Designing a minibinder against a fungal fucose-specific lectin

An asparagine on a short loop was the landmark of this site on the fucose-specific lectin from Aspergillaceae. Its amide could both give and accept hydrogen bonds, and the end of a helix in the 84-residue minibinder lay against it. All structures and binding outcomes here were computer predictions, not measurements.

The target sequence: MSLPTSISGIESGELNALYYARRNGTLARLVAQKAGPEDPKNPKYKVERIELKSEVVDTAIPHISTVAYTQGGKQVRIYYIGYSDKGNKFQLKELCQTDNGPWFDGALNHKKHYISKDSRISAVVAEQQKHLNVFYLDEDETLNVAWVTLGQEAWSNREVYDGKF

The starting binder: LTEKERRELARILEFIQELVALYRRKAPESEVNAVLEKYKDFIFSVEGFADNLLAITLELFDKGKITAEDIRFVFRRYREVDEQ

A model of the two together, with the target as the first chain:
């Protein structure tokens, strides 16, 4: 058995949830059953497959980043590497949840940001500016940020680093 | 790599090639299912099958031999077996 490539944890309500992409190309999470992870008497976490409209979410490459924030409710965002609509490229994708409701596609997906197969993803919430920033490598392996004002759908992007790693 | 590991990687490559060929010619579901059944025992016999499947498909993609859409088809069909 191999370990997940990455695990990204956030708190949703009072419960920890650990998000990861499975190597078979789906999204999943381990969800705490009770608050208080330090108490050894609490039940172990349970695995749940993440579904969008009763279907699995296709991941192409098992790297993700997650954030949680409050904006018109409790928001969860999963950033993952999916497939472009044309089928010939990998695309930065967003999956959304509000107040533990059903998952839905994010507005980022309409911008068709193509992503390197070697990219990692790092998402942050800039609380003072009220921005959501998602960092990734484009197809030229140049570091970009995709960003949006919290509560809005008008995503922008730009290159953020000219140097070599 | 051991000789066993080399044979396993070669067989995984064959699996990918058979599925991609079926996908590209839009083969009937029955033919796709026959390939999945042909490889089912092999898939469960290989430790780290999914990791190897991903590595080989990405290598073929880098060489321009398959597309991301081919990879999506392979993984969707592999998942049908893996989740049985």
């Amino acid at each position: 058995m191999s370990l997940p490539t990455s695990i990204s944890g956030i708190e949703s309500g009072e419960l920890n949830a650990l998000y990861y992409a499975r190597r078979n190309g789906t999204l999943a999470r381990l969800v705490a059953q009770k608050a208080g992870p330090e108490d050894p008497k609490n039940p172990k976490y349970k695995v749940e497959r993440i579904e969008l409209k009763s279907e699995v979410v296709d991941t192409a490459i098992p790297h993700i980043s997650t954030v949680a924030y409050t904006q018109g409710g409790k928001q969860v965002r999963i950033y993952y590497i999916g497939y472009s609509d044309k089928g010939n490229k990998f695309q930065l994708k967003e999956l959304c949840q509000t107040d533990n409701g059903p998952w839905f596609d994010g507005a980022l997906n309409h911008k068709k940001h193509y992503i390197s197969k070697d990219s990692r993803i790092s998402a942050v919430v800039a609380e003072q500016q009220k921005h959501l920033n998602v960092f990734y490598l484009d197809e030229d392996e140049t570091l970009n940020v995709a960003w949006v004002t919290l509560g809005q759908e008008a995503w922008s992007n730009r290159e953020v680093y000219d140097g070599k790693f | 790599l051991t000789e066993k590991e080399r044979r396993e990687l070669a067989r995984i490559l064959e699996f990918i090639q058979e599925l991609v060929a079926l996908y590209r010619r839009k083969a009937p579901e029955s033919e796709v299912n026959a390939v999945l059944e042909k490889y089912k025992d092999f898939i469960f016999s290989v430790e780290g099958f999914a990791d190897n499947l991903l590595a080989i498909t990405l290598e073929l993609f880098d060489k321009g031999k398959i597309t991301a859409e081919d990879i999506r088809f392979v993984f969707r069909r592999y998942r049908e077996v893996d989740e049985q």

That asparagine was the target's Asn24. From helix 4, the binder met it with Phe75, Tyr78, Arg79, Asp82 and Glu83, while Arg76 and Arg79 paired with the target's Asp58. Helix 3 lay along the target's Arg23, Pro62, Phe90 and Lys117. Each trial made one or more swaps in the parent, the best design so far, and was compared with it.

In trial 1, Arg79Thr probably left the binder holding the target far less tightly. The arginine had hydrogen-bonded to the backbone of the target's Asn24 and Gly25, rested against Asn24, Thr26 and Val56, and formed a salt bridge with Asp58. With threonine, no reliable bound arrangement emerged. A short, neutral side chain presumably lacked the reach and charge to link these residues.

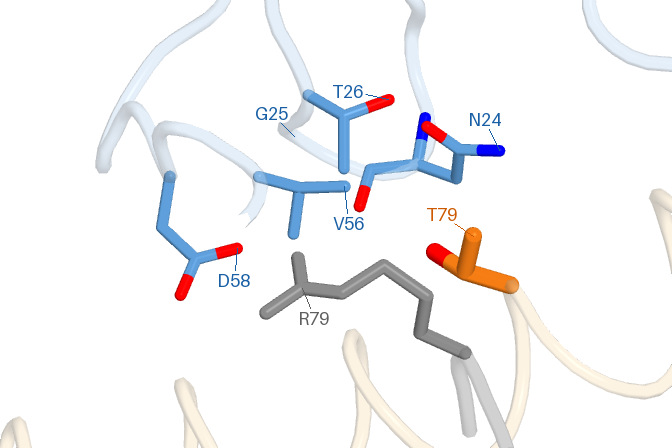
Arg79Thr near the target's Asn24, Gly25, Thr26, Val56 and Asp58, with the old side chain gray, the new one orange and target residues blue. Dashes in these pictures mark polar contacts in a single prediction; some don't hold up in repeat predictions, and the text doesn't count them.

Trial 2 set Leu54Phe, Phe61Tyr and Arg79His against the parent, and predicted binding was far weaker. Leu54 had touched the target's Pro62 and Phe61 its Phe90, but the new complex was too uncertain to read. Losing Arg79 again was a plausible cause, though the three swaps could not be separated.

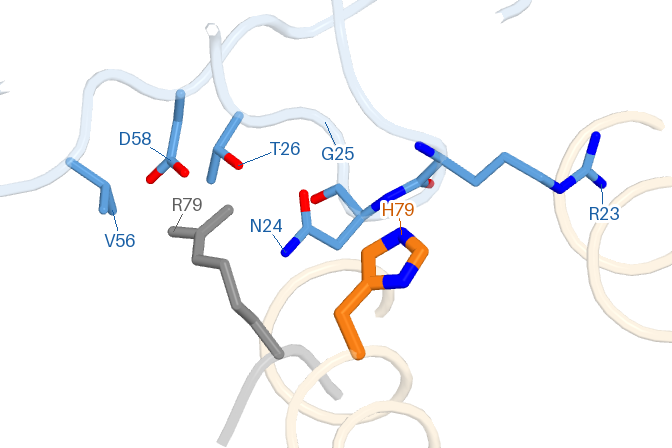
Arg79His near the target's Arg23, Asn24, Gly25, Thr26, Val56 and Asp58.

Once Arg72Ala was in the sequence, in trial 3, expected affinity was lower. Both side chains touched the target's Tyr83, so the contacts did not explain the drop. Alanine may simply have covered less of the ring, or the positive charge may have been missed.

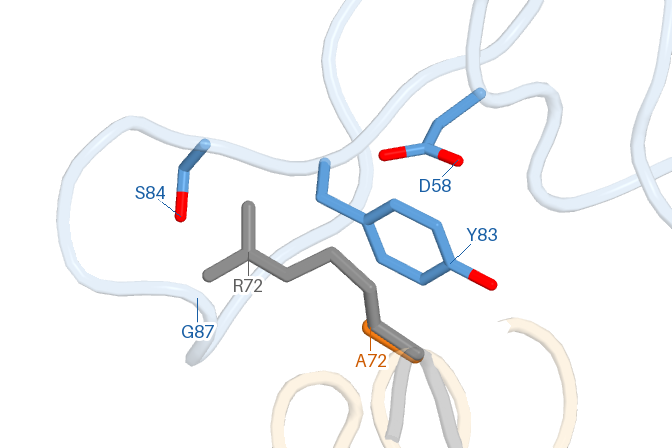
Arg72Ala near the target's Asp58, Tyr83, Ser84 and Gly87.

Trial 4 looked at Leu54Arg, and the predicted call was little change in binding. Arginine kept the contact with the target's Pro62 and added hydrogen bonds to the backbone of Arg23 and Ala60. The binder's Glu83 gained a salt bridge with the target's Arg22, but Phe75 left Asn24 and Arg79 lost its bond to Gly25. Gains and losses perhaps cancelled, and the parent stayed.

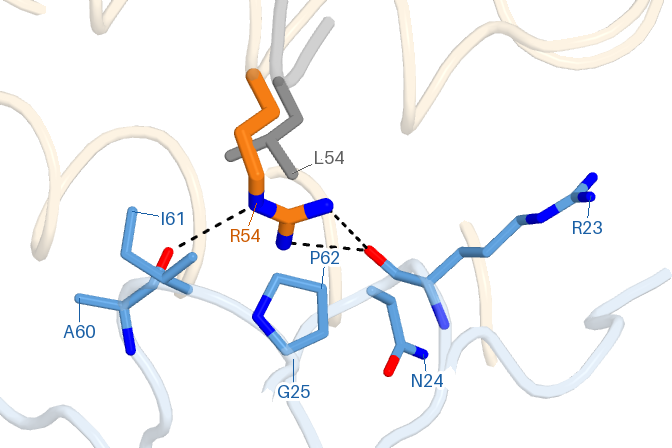
Leu54Arg near the target's Arg23, Asn24, Gly25, Ala60, Ile61 and Pro62.

In trial 5, Lys40Arg probably left the binder holding about as tightly as before. Neither side chain on helix 2 made lasting contact with the target, and the swap was not kept.

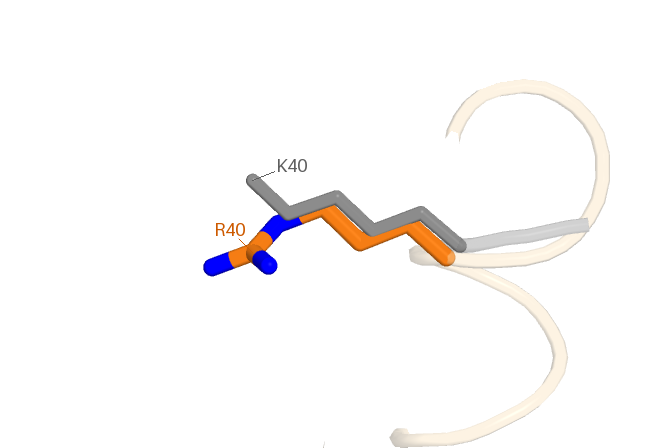
Lys40Arg, with no target residue close enough to draw.

Trial 6 compared Leu54Arg, Ala68Leu and Arg77Glu with the parent, and predicted binding was stronger. Alanine had touched the target's Asn88, Lys89 and Phe90, and leucine reached Tyr83 as well. Arg54 bonded to the backbone of the target's Arg23, while position 77 stayed off the interface. The binder's Glu83 again gained Arg22, although Asp51, Asp62 and Phe75 lost some packing. Since Leu54Arg alone had been neutral, a larger nonpolar group beside the aromatic rings was an attractive explanation, but Ala68Leu was never isolated. All three swaps entered the new parent.

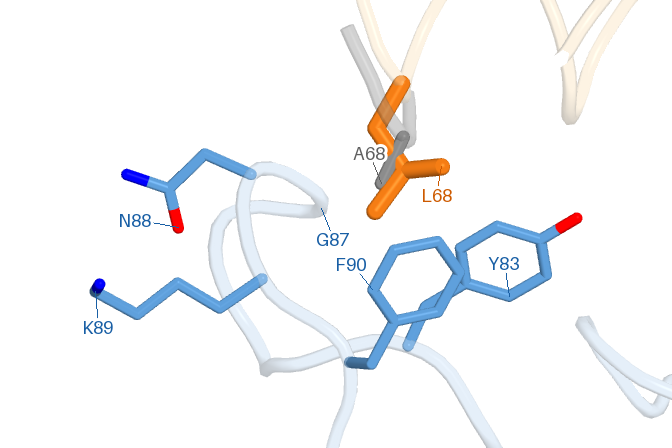
Ala68Leu near the target's Tyr83, Gly87, Asn88, Lys89 and Phe90.

With Leu58Val, Glu69Arg and Glu83Arg in place for trial 7, expected affinity was far lower. Val58 touched the target's Lys117, and Arg69 bonded to the backbone of Lys86, while the binder's Leu68 lost Tyr83. Glu83 had paired with the target's Arg22 and hydrogen-bonded to Asn24, whereas Arg83 did neither and sat near the positive Arg49. That repulsion was a likely, though unisolated, cause.

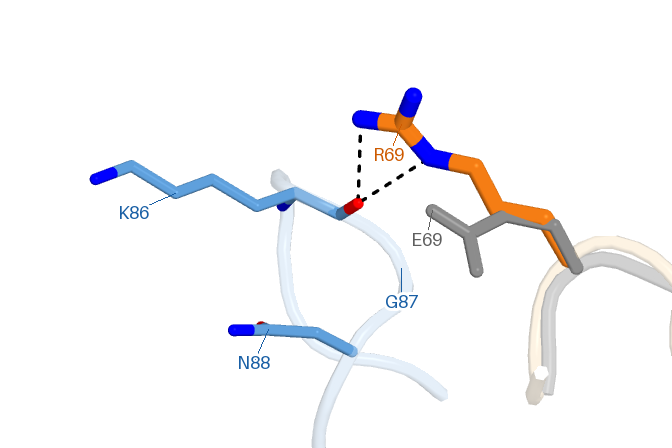
Glu69Arg near the target's Lys86, Gly87 and Asn88.

For Arg79Leu, in trial 8, the predicted call was reduced binding. Leucine still lay against the target's Asn24 and Thr26, but could supply neither the backbone hydrogen bond nor the salt bridge to Asp58. The binder's Arg72 also lost a bridge to Asp58, and Ala50 slipped off Arg23. Nonpolar bulk apparently replaced only part of what arginine did.

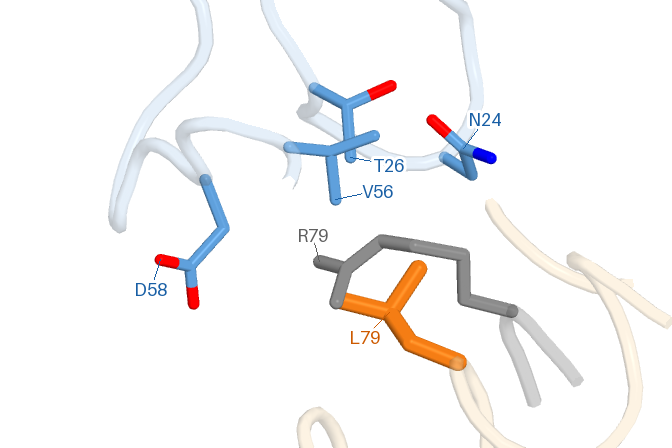
Arg79Leu near the target's Asn24, Thr26, Val56 and Asp58.

In trial 9, Asp51Thr probably left the binder holding far less tightly. Aspartate had hydrogen-bonded to the target's Ser2, and threonine merely touched it. New contacts appeared with the target's Met1 and Asn88, but the binder's Arg54 left Pro62, Glu69 left Gly87, and Arg79 lost its backbone bond to Asn24. Such scattered changes suggested that the aspartate helped seat the whole binder.

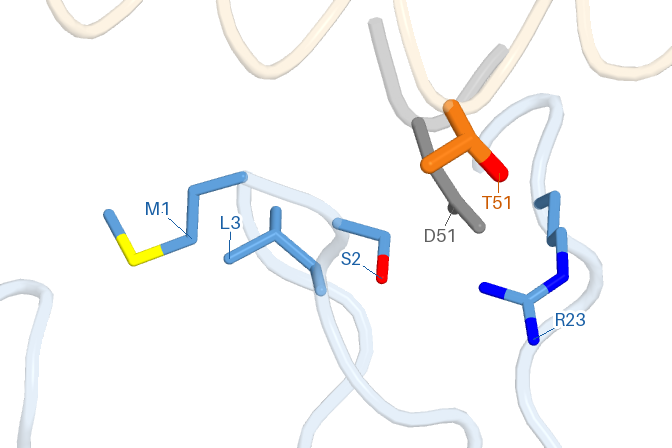
Asp51Thr near the target's Met1, Ser2, Leu3 and Arg23.

Trial 10 set Glu47Trp, Leu58Lys and Glu83Asp against the parent, and predicted binding was far weaker. Trp47 found no lasting contact, Lys58 formed a salt bridge with the target's Asp118, and Asp83 kept glutamate's links to Arg22 and Asn24. These contacts did not explain the fall. Elsewhere, however, the binder's Arg72 lost Asp58 and Arg79 lost its backbone bond, so a new salt bridge came with losses at a distance.

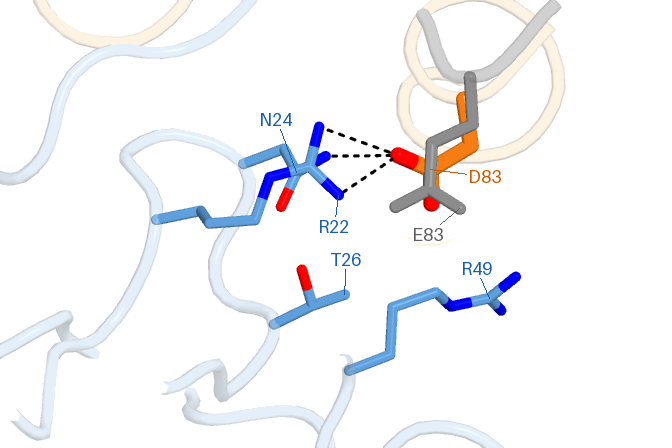
Glu83Asp near the target's Arg22, Asn24, Thr26 and Arg49.

Once Glu69Lys was introduced, in trial 11, expected affinity was higher. Glutamate had rested on the target's Gly87, while lysine only grazed Asp85. The gains lay nearby: the binder's Leu58 met Phe90, Phe61 met Asn88, and Leu68 made a backbone hydrogen bond to Asn88. Removing a negative charge near Asp85 may have let this region settle. Arginine here had been tested only alongside other swaps, so trial 7 did not contradict that reading. This design became the parent.

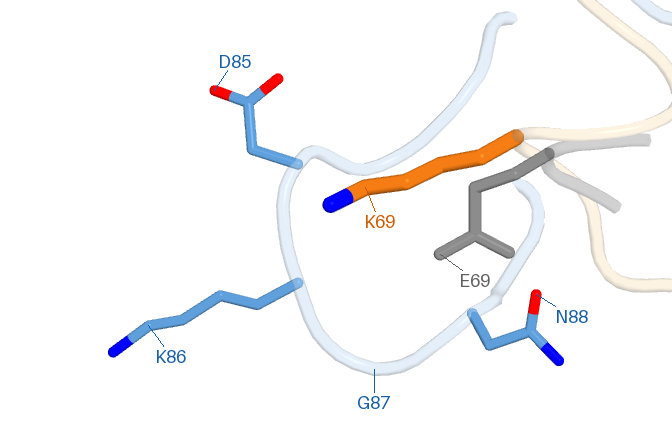
Glu69Lys near the target's Asp85, Lys86, Gly87 and Asn88.

Trial 12 examined Arg76Gln, and the predicted call was reduced binding. The salt bridge to the target's Asp58 gave way to a glancing contact. The binder's Lys69 moved onto Gly87, and Phe61 and Leu68 lost their new links to Asn88. Polarity without charge seemed insufficient here.

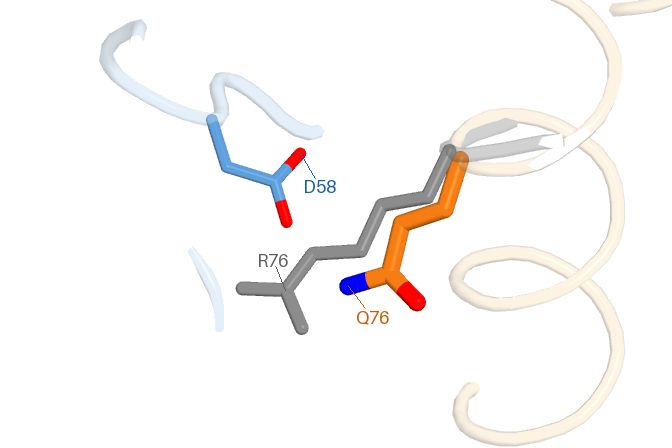
Arg76Gln near the target's Asp58.

In trial 13, Glu47Asp, Gly48Asp and Tyr78Leu probably left the binder holding about as tightly. Position 47 remained clear of the target, Asp48 reached its Ser2, and Leu78 only brushed Asn24, where tyrosine had rested. The binder's Glu83 lost links to Asn24 and Arg49. The ring at 78 looked dispensable, unless another swap compensated, and the parent stayed.

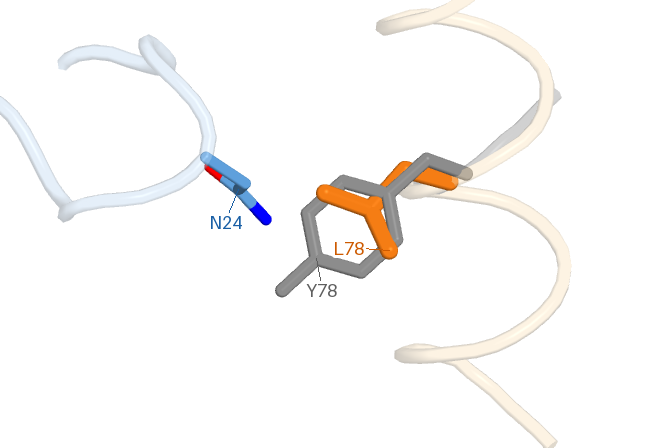
Tyr78Leu near the target's Asn24.

Trial 14 compared Glu47Phe, Ala50Leu and Asp82His with the parent, and predicted binding was far weaker. Phe47 made no lasting contact, and Leu50 extended alanine's contact with the target's Arg23 to Asn24. His82 gave up aspartate's hydrogen bond to Asn24, the binder's Tyr78 left that residue, and the Phe61 and Leu68 links to Asn88 disappeared. Crowding at Asn24 or the lost bond could have been responsible.

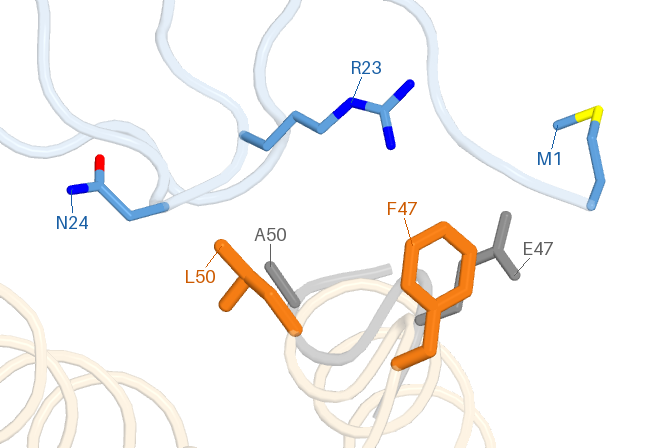
Ala50Leu and Glu47Phe, with the target's Met1, Arg23 and Asn24.

With Phe75Met in the sequence, in trial 15, expected affinity was essentially unchanged. Phenylalanine had only skimmed the target's Asn24, and methionine skimmed Asn24 and Tyr83. The binder's Arg79 lost its backbone bond and salt bridge without an evident penalty, a warning against trusting any single modelled contact. The swap was not kept.

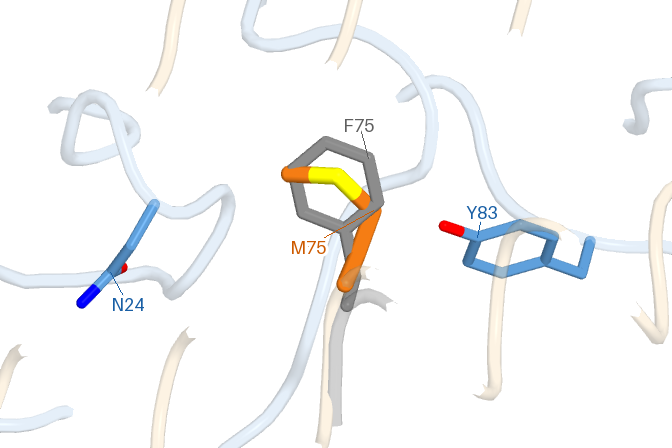
Phe75Met near the target's Asn24 and Tyr83.

Trial 16 looked at Arg76Glu, and the predicted call was reduced binding. A negative charge now faced the target's Asp58 in place of a salt bridge. The binder's Leu58 and Phe61 left Phe90, and Phe61 left Asn88 too. Together with the glutamine result, this suggested that position 76 needed a positive charge.

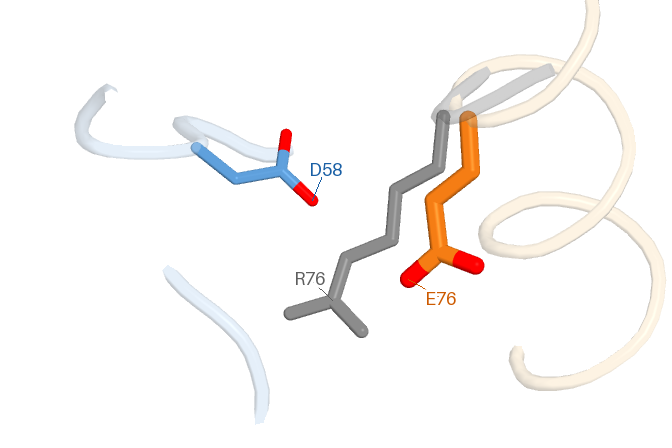
Arg76Glu near the target's Asp58.

The best design was therefore that of trial 11, carrying Leu54Arg, Ala68Leu, Glu69Lys and Arg77Glu. It had a confidently modelled interface and was predicted to bind far better than the start.

Its sequence: LTEKERRELARILEFIQELVALYRRKAPESEVNAVLEKYKDFIFSVEGFADNLRAITLELFDKGKITLKDIRFVFREYREVDEQ

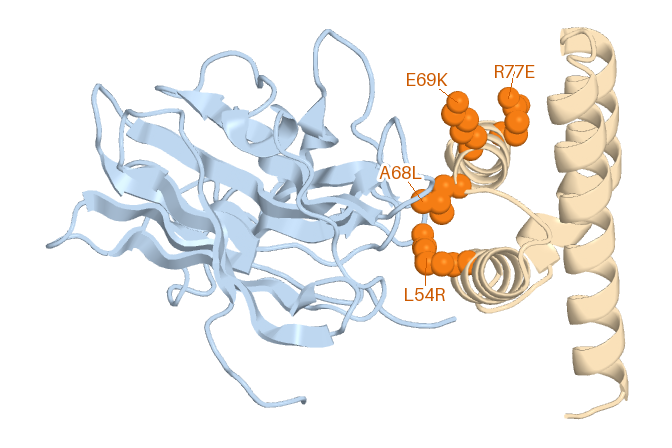
The final complex, with the target pale blue, the binder pale orange and the side chains that differ from the start as orange spheres.

The predictions favored long, positive side chains around the target's Asp58. Arginine was preferred at binder positions 72, 76 and 79, with Arg79 also reaching the backbone of Asn24. They favored keeping Asp51, although it was not among the final model's steady contacts. With less certainty, they favored Asp82 beside Asn24 and Glu83 facing the target's Arg22 and Arg49.

At the target's Tyr83, Asn88 and Phe90, the favored design offered a nonpolar patch of Leu58, Phe61 and Leu68, with lysine rather than glutamate next door at 69. Positions 40 and 75 tolerated the swaps tried, and 54 accepted leucine or arginine. The predictions argued against shortening or neutralizing the arginines around Asp58 and against putting an acid at 76. On evidence from combined swaps only, they also discouraged a positive charge at 83 and added bulk beside Asn24.